Biochemist: The target is an HTH lysR-type domain-containing protein from Saccharospirillaceae.

Target sequence: MIDLNLYRVFDAVYRERNLTLAGRRLGVSQPAVSNALGRLRSHYNDPLFIRRGREMRPTALAERIVPTVQQALMMLGETLEPGR

Starting antibody Fv: VH: EVKLHQSGAELVNPGASVKISCKAPGYLSTNSDTEWVKQRPGHGLEWIGEIDPKNGKTNYNEKFKDKATFTADTSSNTAYMQLSSLTSDDSAVYYCAKQTARYWGQGTTVTVSS VL: DIELTQSPSSMYASLGERVTITCKASQDIEKSLNWFQQKPGKSPKTLIYHSRFLNDGVPSRFSGSGSGQDYSLIISSLEFEDMGIYYCLQTYDVPLTFGGGTKLELK

Predicted starting complex, target first:
């Protein structure tokens, strides 16, 4: 239903507060980041990030879900680390 | 309905100071700047400035830089605006707002006596 | 400072009528625009934030649209409780600035 890769984009935007820099972190273009954010906005019916000058500021909803999103991404990443 | 709670009306003498409070629900308190807005009949709405409650960073409208001082207390979920050296031009209704002006306080009327 | 030009400054409308209020910014504000209503003696009530998102508890007859410099608030079918003054507010850059308002009265 929801594309779980959208959460990688969410996390990148949250950390960078800038769509271009989020794209650089992920190795994708800024338009790809903007598109992914648009899809997330539709799922949550919330803008999640609002532009103020050069910065993308998280909404209250975005702030509420950040810990869970980041924990989930960390847990999935851990499956790749166990002393391969 | 989400509402910000402001302190009550103030009747003050010229030259005095007043401190207006704005309390937000805990889940909103630290997640956005607190905006302060002045409204007078016939003068529309004017943005006074804002404070980020997490780090105390402020932005003041240049017009109000020598008039208003913002503080915040994260433990009580309350932001404050102090208005100093009051004159009749400071008589107005003052609002706080949060979440990029999604939620507003009920307003605090300040009346500076003649 | 970013200027917002709001049109019209006042209008009369009938119950059930579709009402459109516009706000033009002096520069691209990237959808960082809110619409709020204020009734006499009451605090502002935000209807729309970030151009198109409906705020909590706001009836679905309200909608917002726009991008760049040009924004609109639409009331699809006017109701009696919709009388009041409507303002746009840009949140793109400091100082935050307001439109001049649109007074909406029943015809």
């Amino acid at each position: 239903m929801i594309d779980l890769n959208l959460y990688r984009v969410f996390d990148a935007v949250y950390r960078e507060r800038n769509l271009t820099l989020a794209g650089r972190r992920l190795g994708v273009s800024q338009p790809a980041v903007s598109n992914a954010l648009g899809r997330l906005r539709s799922h949550y019916n919330d803008p999640l990030f609002i532009r103020r000058g050069r910065e993308m500021r998280p909404t209250a909803l975005a702030e509420r879900i950040v810990p869970t999103v980041q924990q989930a991404l960390m847990m999935l990443g851990e499956t790749l680390e166990p002393g391969r | 309905e989400v509402k910000l709670h402001q302190s009550g009306a103030e009747l003050v003498n010229p030259g005095a100071s007043v401190k207006i409070s704005c309390k937000a629900p805990g889940y909103l308190s630290t997640n956005s700047d607190t905006e302060w807005v002045k409204q007078r009949p016939g003068h529309g709405l004017e943005w006074i400035g804002e404070i980020d409650p997490k780090n105390g960073k402020t932005n003041y409208n240049e017009k109000f830089k020598d008039k208003a001082t913002f503080t915040a207390d994260t433990s009580s979920n309350t932001a404050y605006m102090q208005l100093s050296s009051l004159t009749s031009d400071d008589s107005a209704v003052y609002y706080c707002a949060k979440q990029t002006a999604r939620y507003w306080g009920q307003g605090t009327t300040v009346t500076v006596s003649s | 400072d970013i200027e917002l030009t709001q049109s019209p400054s006042s209008m009369y409308a009938s119950l059930g009528e579709r009402v459109t209020i516009t706000c033009k910014a002096s520069q691209d504000i990237e959808k960082s625009l809110n619409w709020f209503q204020q009734k006499p003696g009451k605090s502002p009530k935000t209807l729309i934030y970030h151009s198109r998102f409906l705020n909590d508890g706001v009836p679905s007859r309200f909608s917002g649209s726009g991008s760049g410099q040009d924004y609109s608030l639409i009331i699809s079918s006017l109701e009696f409780e919709d009388m009041g003054i409507y303002y746009c507010l840009q949140t793109y850059d400091v100082p935050l600035t307001f439109g001049g308002g649109t007074k909406l009265e029943l015809k």

Structural biologist: All the structures and binding effects here are predicted, and none is measured.

Biochemist: With each chain numbered sequentially, the first step is light S32V, in CDR-L1. What happens?

Structural biologist: It ranks better. Light Ser32 hydrogen-bonds to the backbone of target Arg51, whereas valine rests against the target's Ile50, on a strand. A snug hydrophobic contact seems to be worth more here than the polar one it replaces. The valine is carried forward.

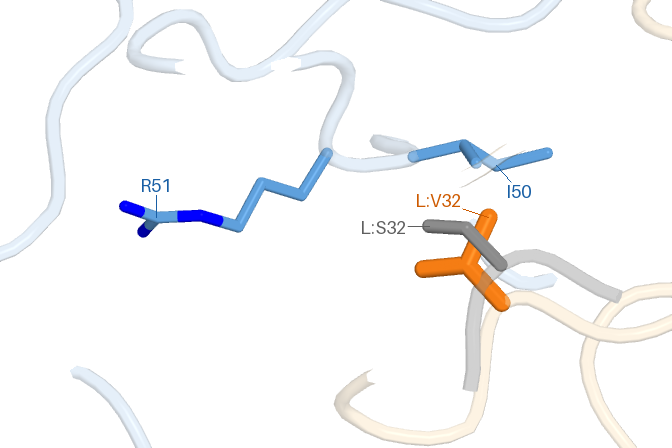
Light S32V beside target Ile50 and Arg51, with the old side chain in gray, the new one in orange and target residues in blue. In every panel, a dashed line is a polar contact in that particular model; a bond that most other predictions lack is treated as absent in the text.

Biochemist: What about light V32I at the same position?

Structural biologist: That ranks far worse than the best design so far. Valine fits against target Ile50, but with isoleucine no reliable binding pose emerges, so there are no new contacts to interpret. Isoleucine is only one carbon larger, which suggests that space is tight. Valine stays.

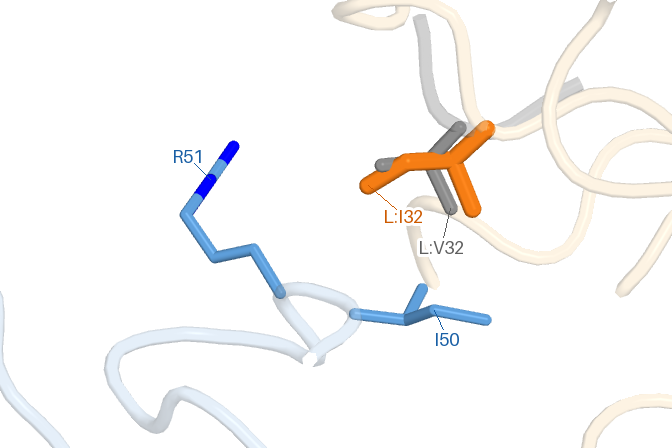
Light V32I, shown with target Ile50 and Arg51.

Biochemist: And heavy E35W, in CDR-H1?

Structural biologist: The modelled interaction gets weaker. Heavy Glu35 forms a salt bridge with target Arg52, while tryptophan only grazes that arginine. The large ring apparently offers nothing to make up for the lost negative charge, so the glutamate remains.

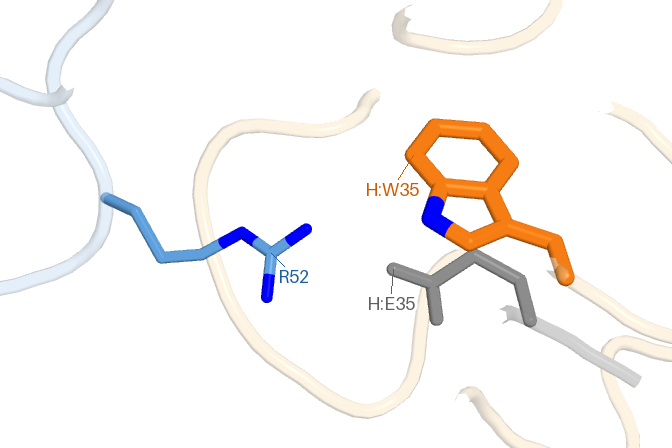
Heavy E35W next to target Arg52.

Biochemist: How does light F53M, in CDR-L2, fare?

Structural biologist: It ranks lower and is dropped. Light Phe53 spreads over target Arg41, Asn45, Asp46 and Pro47, and methionine holds on to Asn45 alone. The pose also shifts. Light Tyr49 leaves target Pro47, light His50 leaves Ile50, and light Tyr92 loses its backbone hydrogen bond to Gly53.

The heavy chain gains contacts, with Asn31 against target Ala60, Glu50 against Arg52 and Lys54 in a salt bridge with Glu63, but these seem not to compensate. A flat ring probably seats the light chain on this loop better than a flexible side chain does.

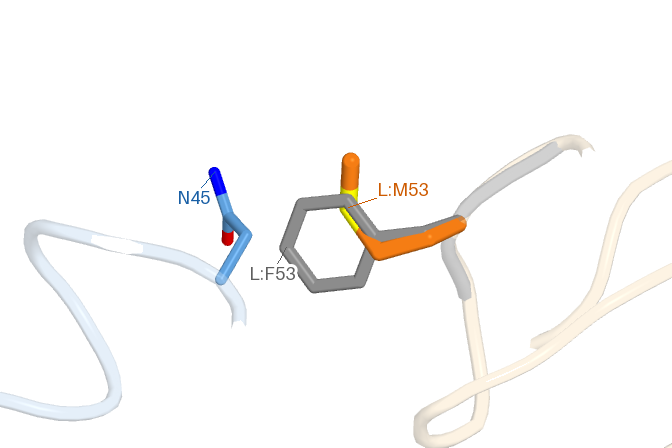
Light F53M near target Asn45, with the old binder superimposed on the new pose.

Biochemist: Next is light E30W, in CDR-L1.

Structural biologist: It ranks much lower, and the glutamate stays. Light Glu30 lies along target Arg51 and forms a salt bridge with it. With tryptophan, the predicted placement of the antibody becomes too uncertain to read. Lost charge, added bulk or both could be responsible.

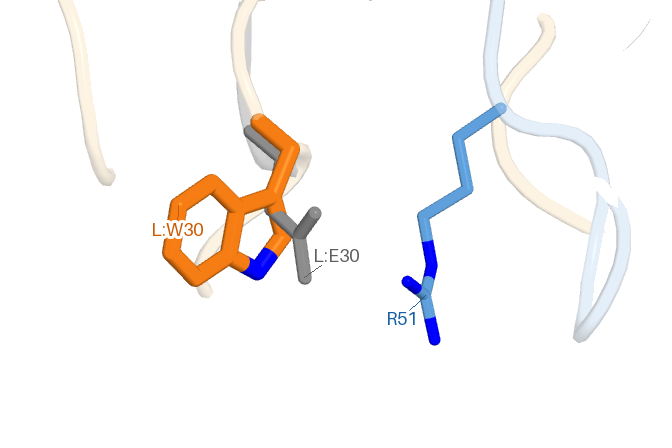
Light E30W and target Arg51, with the variant superimposed on the earlier design's pose.

Biochemist: What does heavy Q99F do, in CDR-H3?

Structural biologist: It is predicted to stabilize the complex by a large margin. In the best design so far, heavy Gln99 only brushes target Thr59 and Ala60. Phenylalanine sits against both and reaches Glu63, covering the spot where a loop runs into a helix. The likely benefit is that a rigid, nonpolar ring buries surface the glutamine left underused.

Elsewhere, heavy Tyr103 settles onto target Ala60, heavy Glu50 gains a salt bridge with Arg57, and heavy Lys54 comes close to the like-charged Arg17. Later steps build on this design.

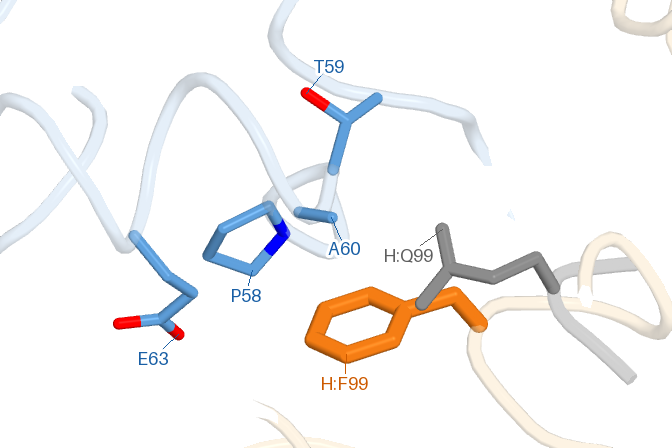
Heavy Q99F with target Pro58, Thr59, Ala60 and Glu63.

Biochemist: Then comes heavy N31Y, in CDR-H1.

Structural biologist: The ranking is essentially unchanged. Tyrosine leans on target Glu63, as heavy Asn31 does. Heavy Ser29 picks up a contact with Glu63 and heavy Glu35 a salt bridge with Arg57, but heavy Phe99 loses Glu63 and heavy Tyr103 loses Ala60. The gains and losses may simply cancel, and the change is not adopted.

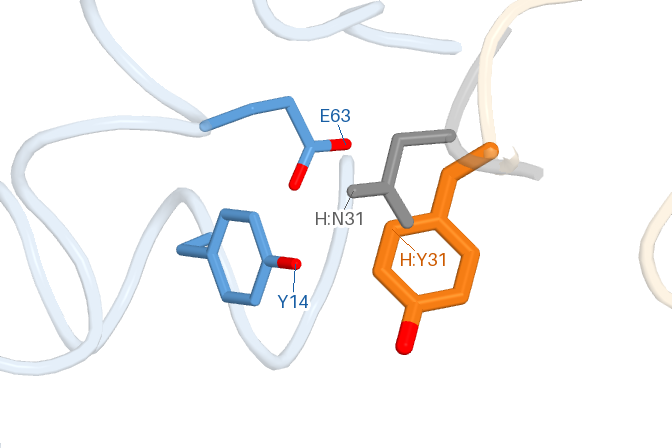
Heavy N31Y near target Tyr14 and Glu63.

Biochemist: Where does light T91L, in CDR-L3, come out?

Structural biologist: It is expected to reduce affinity, so threonine is retained. Both residues hydrogen-bond to target Arg52 through their backbone, and in the variant heavy Thr100 also gains a contact with target Ile50. Those contacts do not explain the decline. Leucine may fit less well within the antibody, but that is a guess.

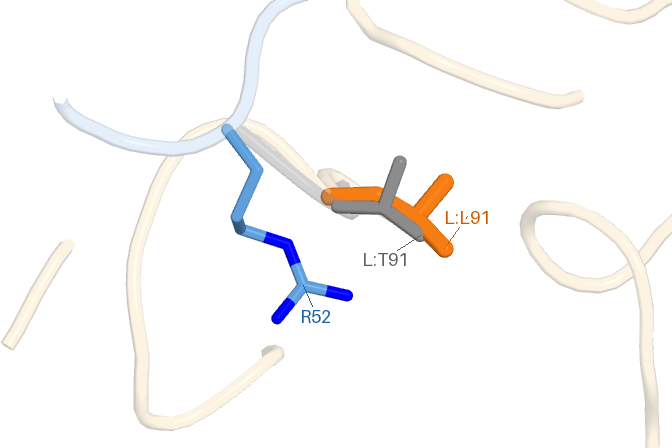
Light T91L beside target Arg52.

Biochemist: And heavy R102Q, in CDR-H3?

Structural biologist: It ranks about level with the best design so far, which stays as it is. Heavy Arg102 makes a salt bridge with target Asp46, and glutamine gives that up for a faint contact with Ala60. This charge pair appears to contribute little, as often happens when water competes well for both partners.

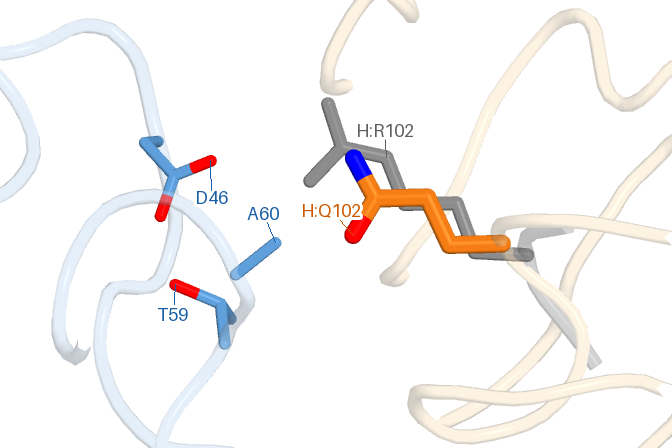
Heavy R102Q with target Asp46, Thr59 and Ala60.

Biochemist: What follows from light Y92A, in CDR-L3?

Structural biologist: The modelled interaction is about as strong as before. The hydrogen bond from light Tyr92 to target Gly53 runs between backbones, so alanine makes it too. Heavy Tyr103 loses its contact with target Ala60, at no evident cost. The main chain seems to matter more than the ring at light position 92, though with nothing gained the tyrosine stays.

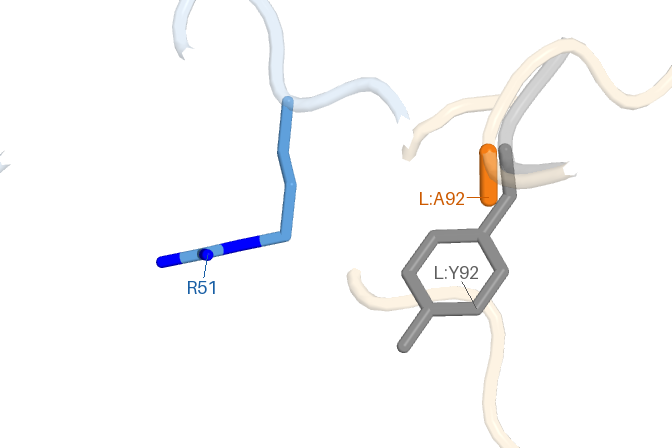
Light Y92A near target Arg51.

Biochemist: How about heavy K54I, in CDR-H2?

Structural biologist: That is predicted to destabilize the complex severely, and lysine is kept. Heavy Lys54 sits near target Arg17, positive beside positive, while isoleucine makes no consistent contact with the target. Removing a repulsion would normally help, so the contacts leave this unexplained. The lysine does pair with target Glu63 in the starting design, but that pairing is absent just before this step.

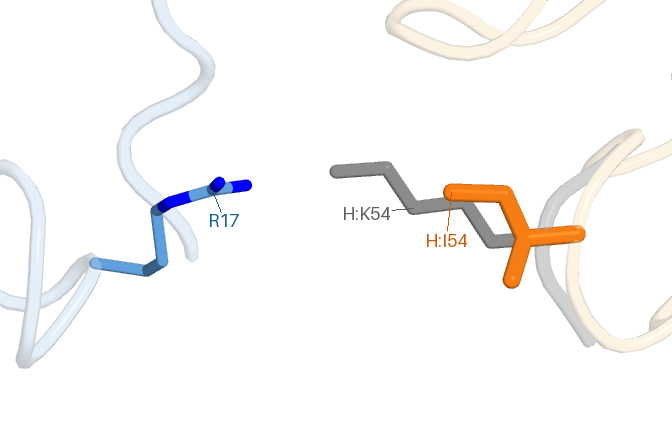
Heavy K54I and target Arg17.

Biochemist: What is the result of heavy N31R, back in CDR-H1?

Structural biologist: It is expected to enhance affinity, and it becomes the best design so far. Heavy Asn31 merely rests on target Glu63. Arginine keeps that contact, adds a salt bridge to the same glutamate, and hydrogen-bonds to target Tyr14. Since tyrosine made no difference at this position, the gain probably comes from positive charge on a long, flexible side chain and not from size alone.

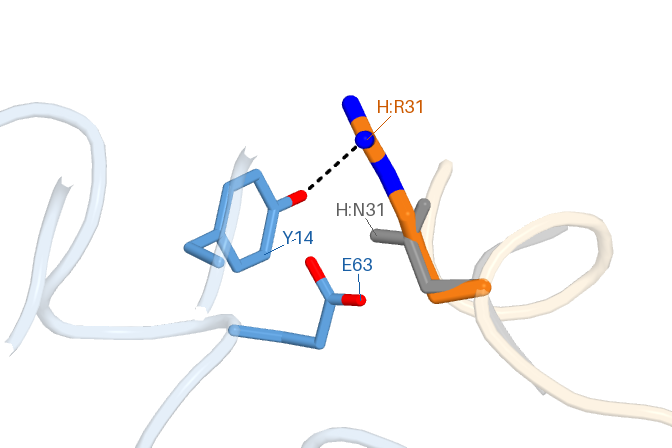
Heavy N31R with target Tyr14 and Glu63.

Biochemist: And light E30D, in CDR-L1?

Structural biologist: The ranking hardly moves. Aspartate is shorter than glutamate, yet it still forms the salt bridge with target Arg51. Taken with the tryptophan result, this suggests the position suits an acidic residue of either length. Light Glu30 is left in place.

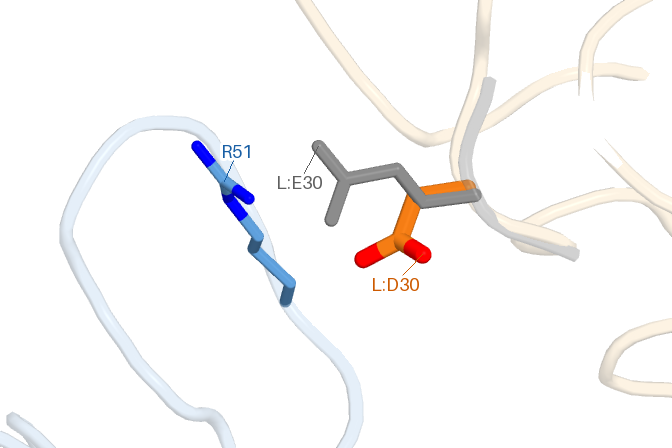
Light E30D beside target Arg51.

Biochemist: What happens with heavy E50Q, in CDR-H2?

Structural biologist: The design ranks worse, so the glutamate stays. The salt bridge from heavy Glu50 to target Arg52 becomes a neutral hydrogen bond, and light Leu96 gains a contact with that arginine. Glutamine has nearly the same shape as glutamate, which points to the charge as the valuable feature. That agrees with heavy E35W, which also removed an acidic partner of Arg52.

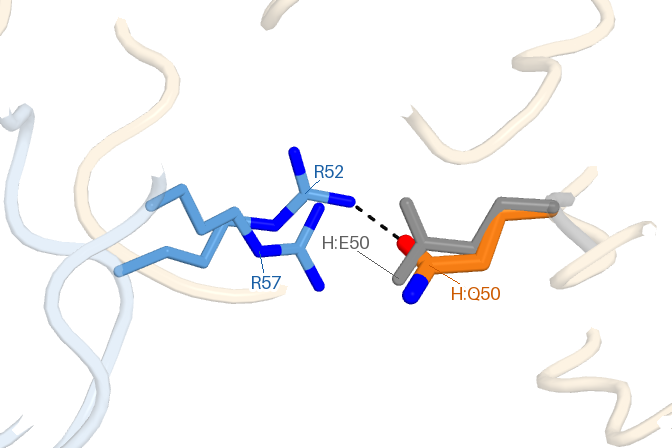
Heavy E50Q with target Arg52 and Arg57.

Biochemist: How does heavy D33P, in CDR-H1, compare?

Structural biologist: It ranks much the same and is not carried forward. Heavy Asp33 forms a salt bridge with target Arg57, which proline scarcely reaches, and light Leu96 again comes against target Arg52. Either this bridge matters less than those to Arg52, or other adjustments offset its loss.

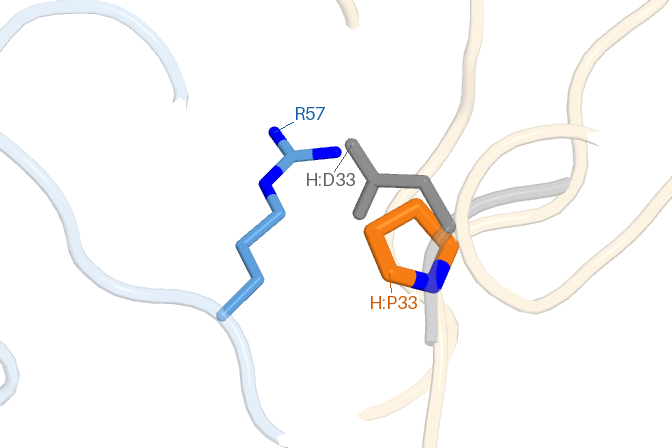
Heavy D33P near target Arg57.

Biochemist: Which design is best overall?

Structural biologist: The one combining light S32V, heavy Q99F and heavy N31R. It ranks far better than the starting antibody, and its interface is predicted with confidence.

Final sequence: VH: EVKLHQSGAELVNPGASVKISCKAPGYLSTRSDTEWVKQRPGHGLEWIGEIDPKNGKTNYNEKFKDKATFTADTSSNTAYMQLSSLTSDDSAVYYCAKFTARYWGQGTTVTVSS VL: DIELTQSPSSMYASLGERVTITCKASQDIEKVLNWFQQKPGKSPKTLIYHSRFLNDGVPSRFSGSGSGQDYSLIISSLEFEDMGIYYCLQTYDVPLTFGGGTKLELK

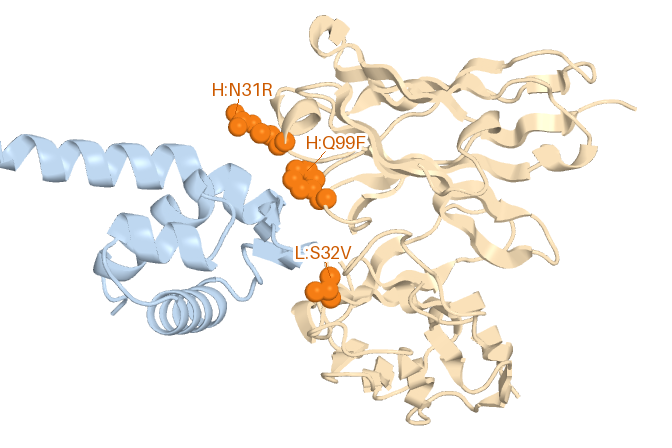
The whole final complex, with the target in pale blue, the binder in pale orange and the side chains that differ from the start as orange spheres.

Biochemist: So what does this target want from a binder?

Structural biologist: The predictions favor acidic side chains facing the arginines on its strands. Heavy Glu35 and Glu50 pair with target Arg52, and either glutamate or aspartate at light position 30 serves Arg51. Target Glu63 calls for the opposite charge, supplied by heavy Arg31, which also reaches Tyr14.

They also favor well-fitted hydrophobic groups: heavy Phe99 over target Thr59, Ala60 and Glu63, light Phe53 over the loop from Asn45 to Pro47, and the small light Val32 against Ile50. The side chains of heavy Asp33, heavy Arg102 and light Tyr92 look more negotiable, each having tolerated one replacement.

The predictions argue against removing the acids around target Arg52, putting tryptophan at light position 30, enlarging light Val32 or trading light Phe53 for methionine. They also disfavor leucine for light Thr91 and isoleucine for heavy Lys54, even though the contacts do not show why.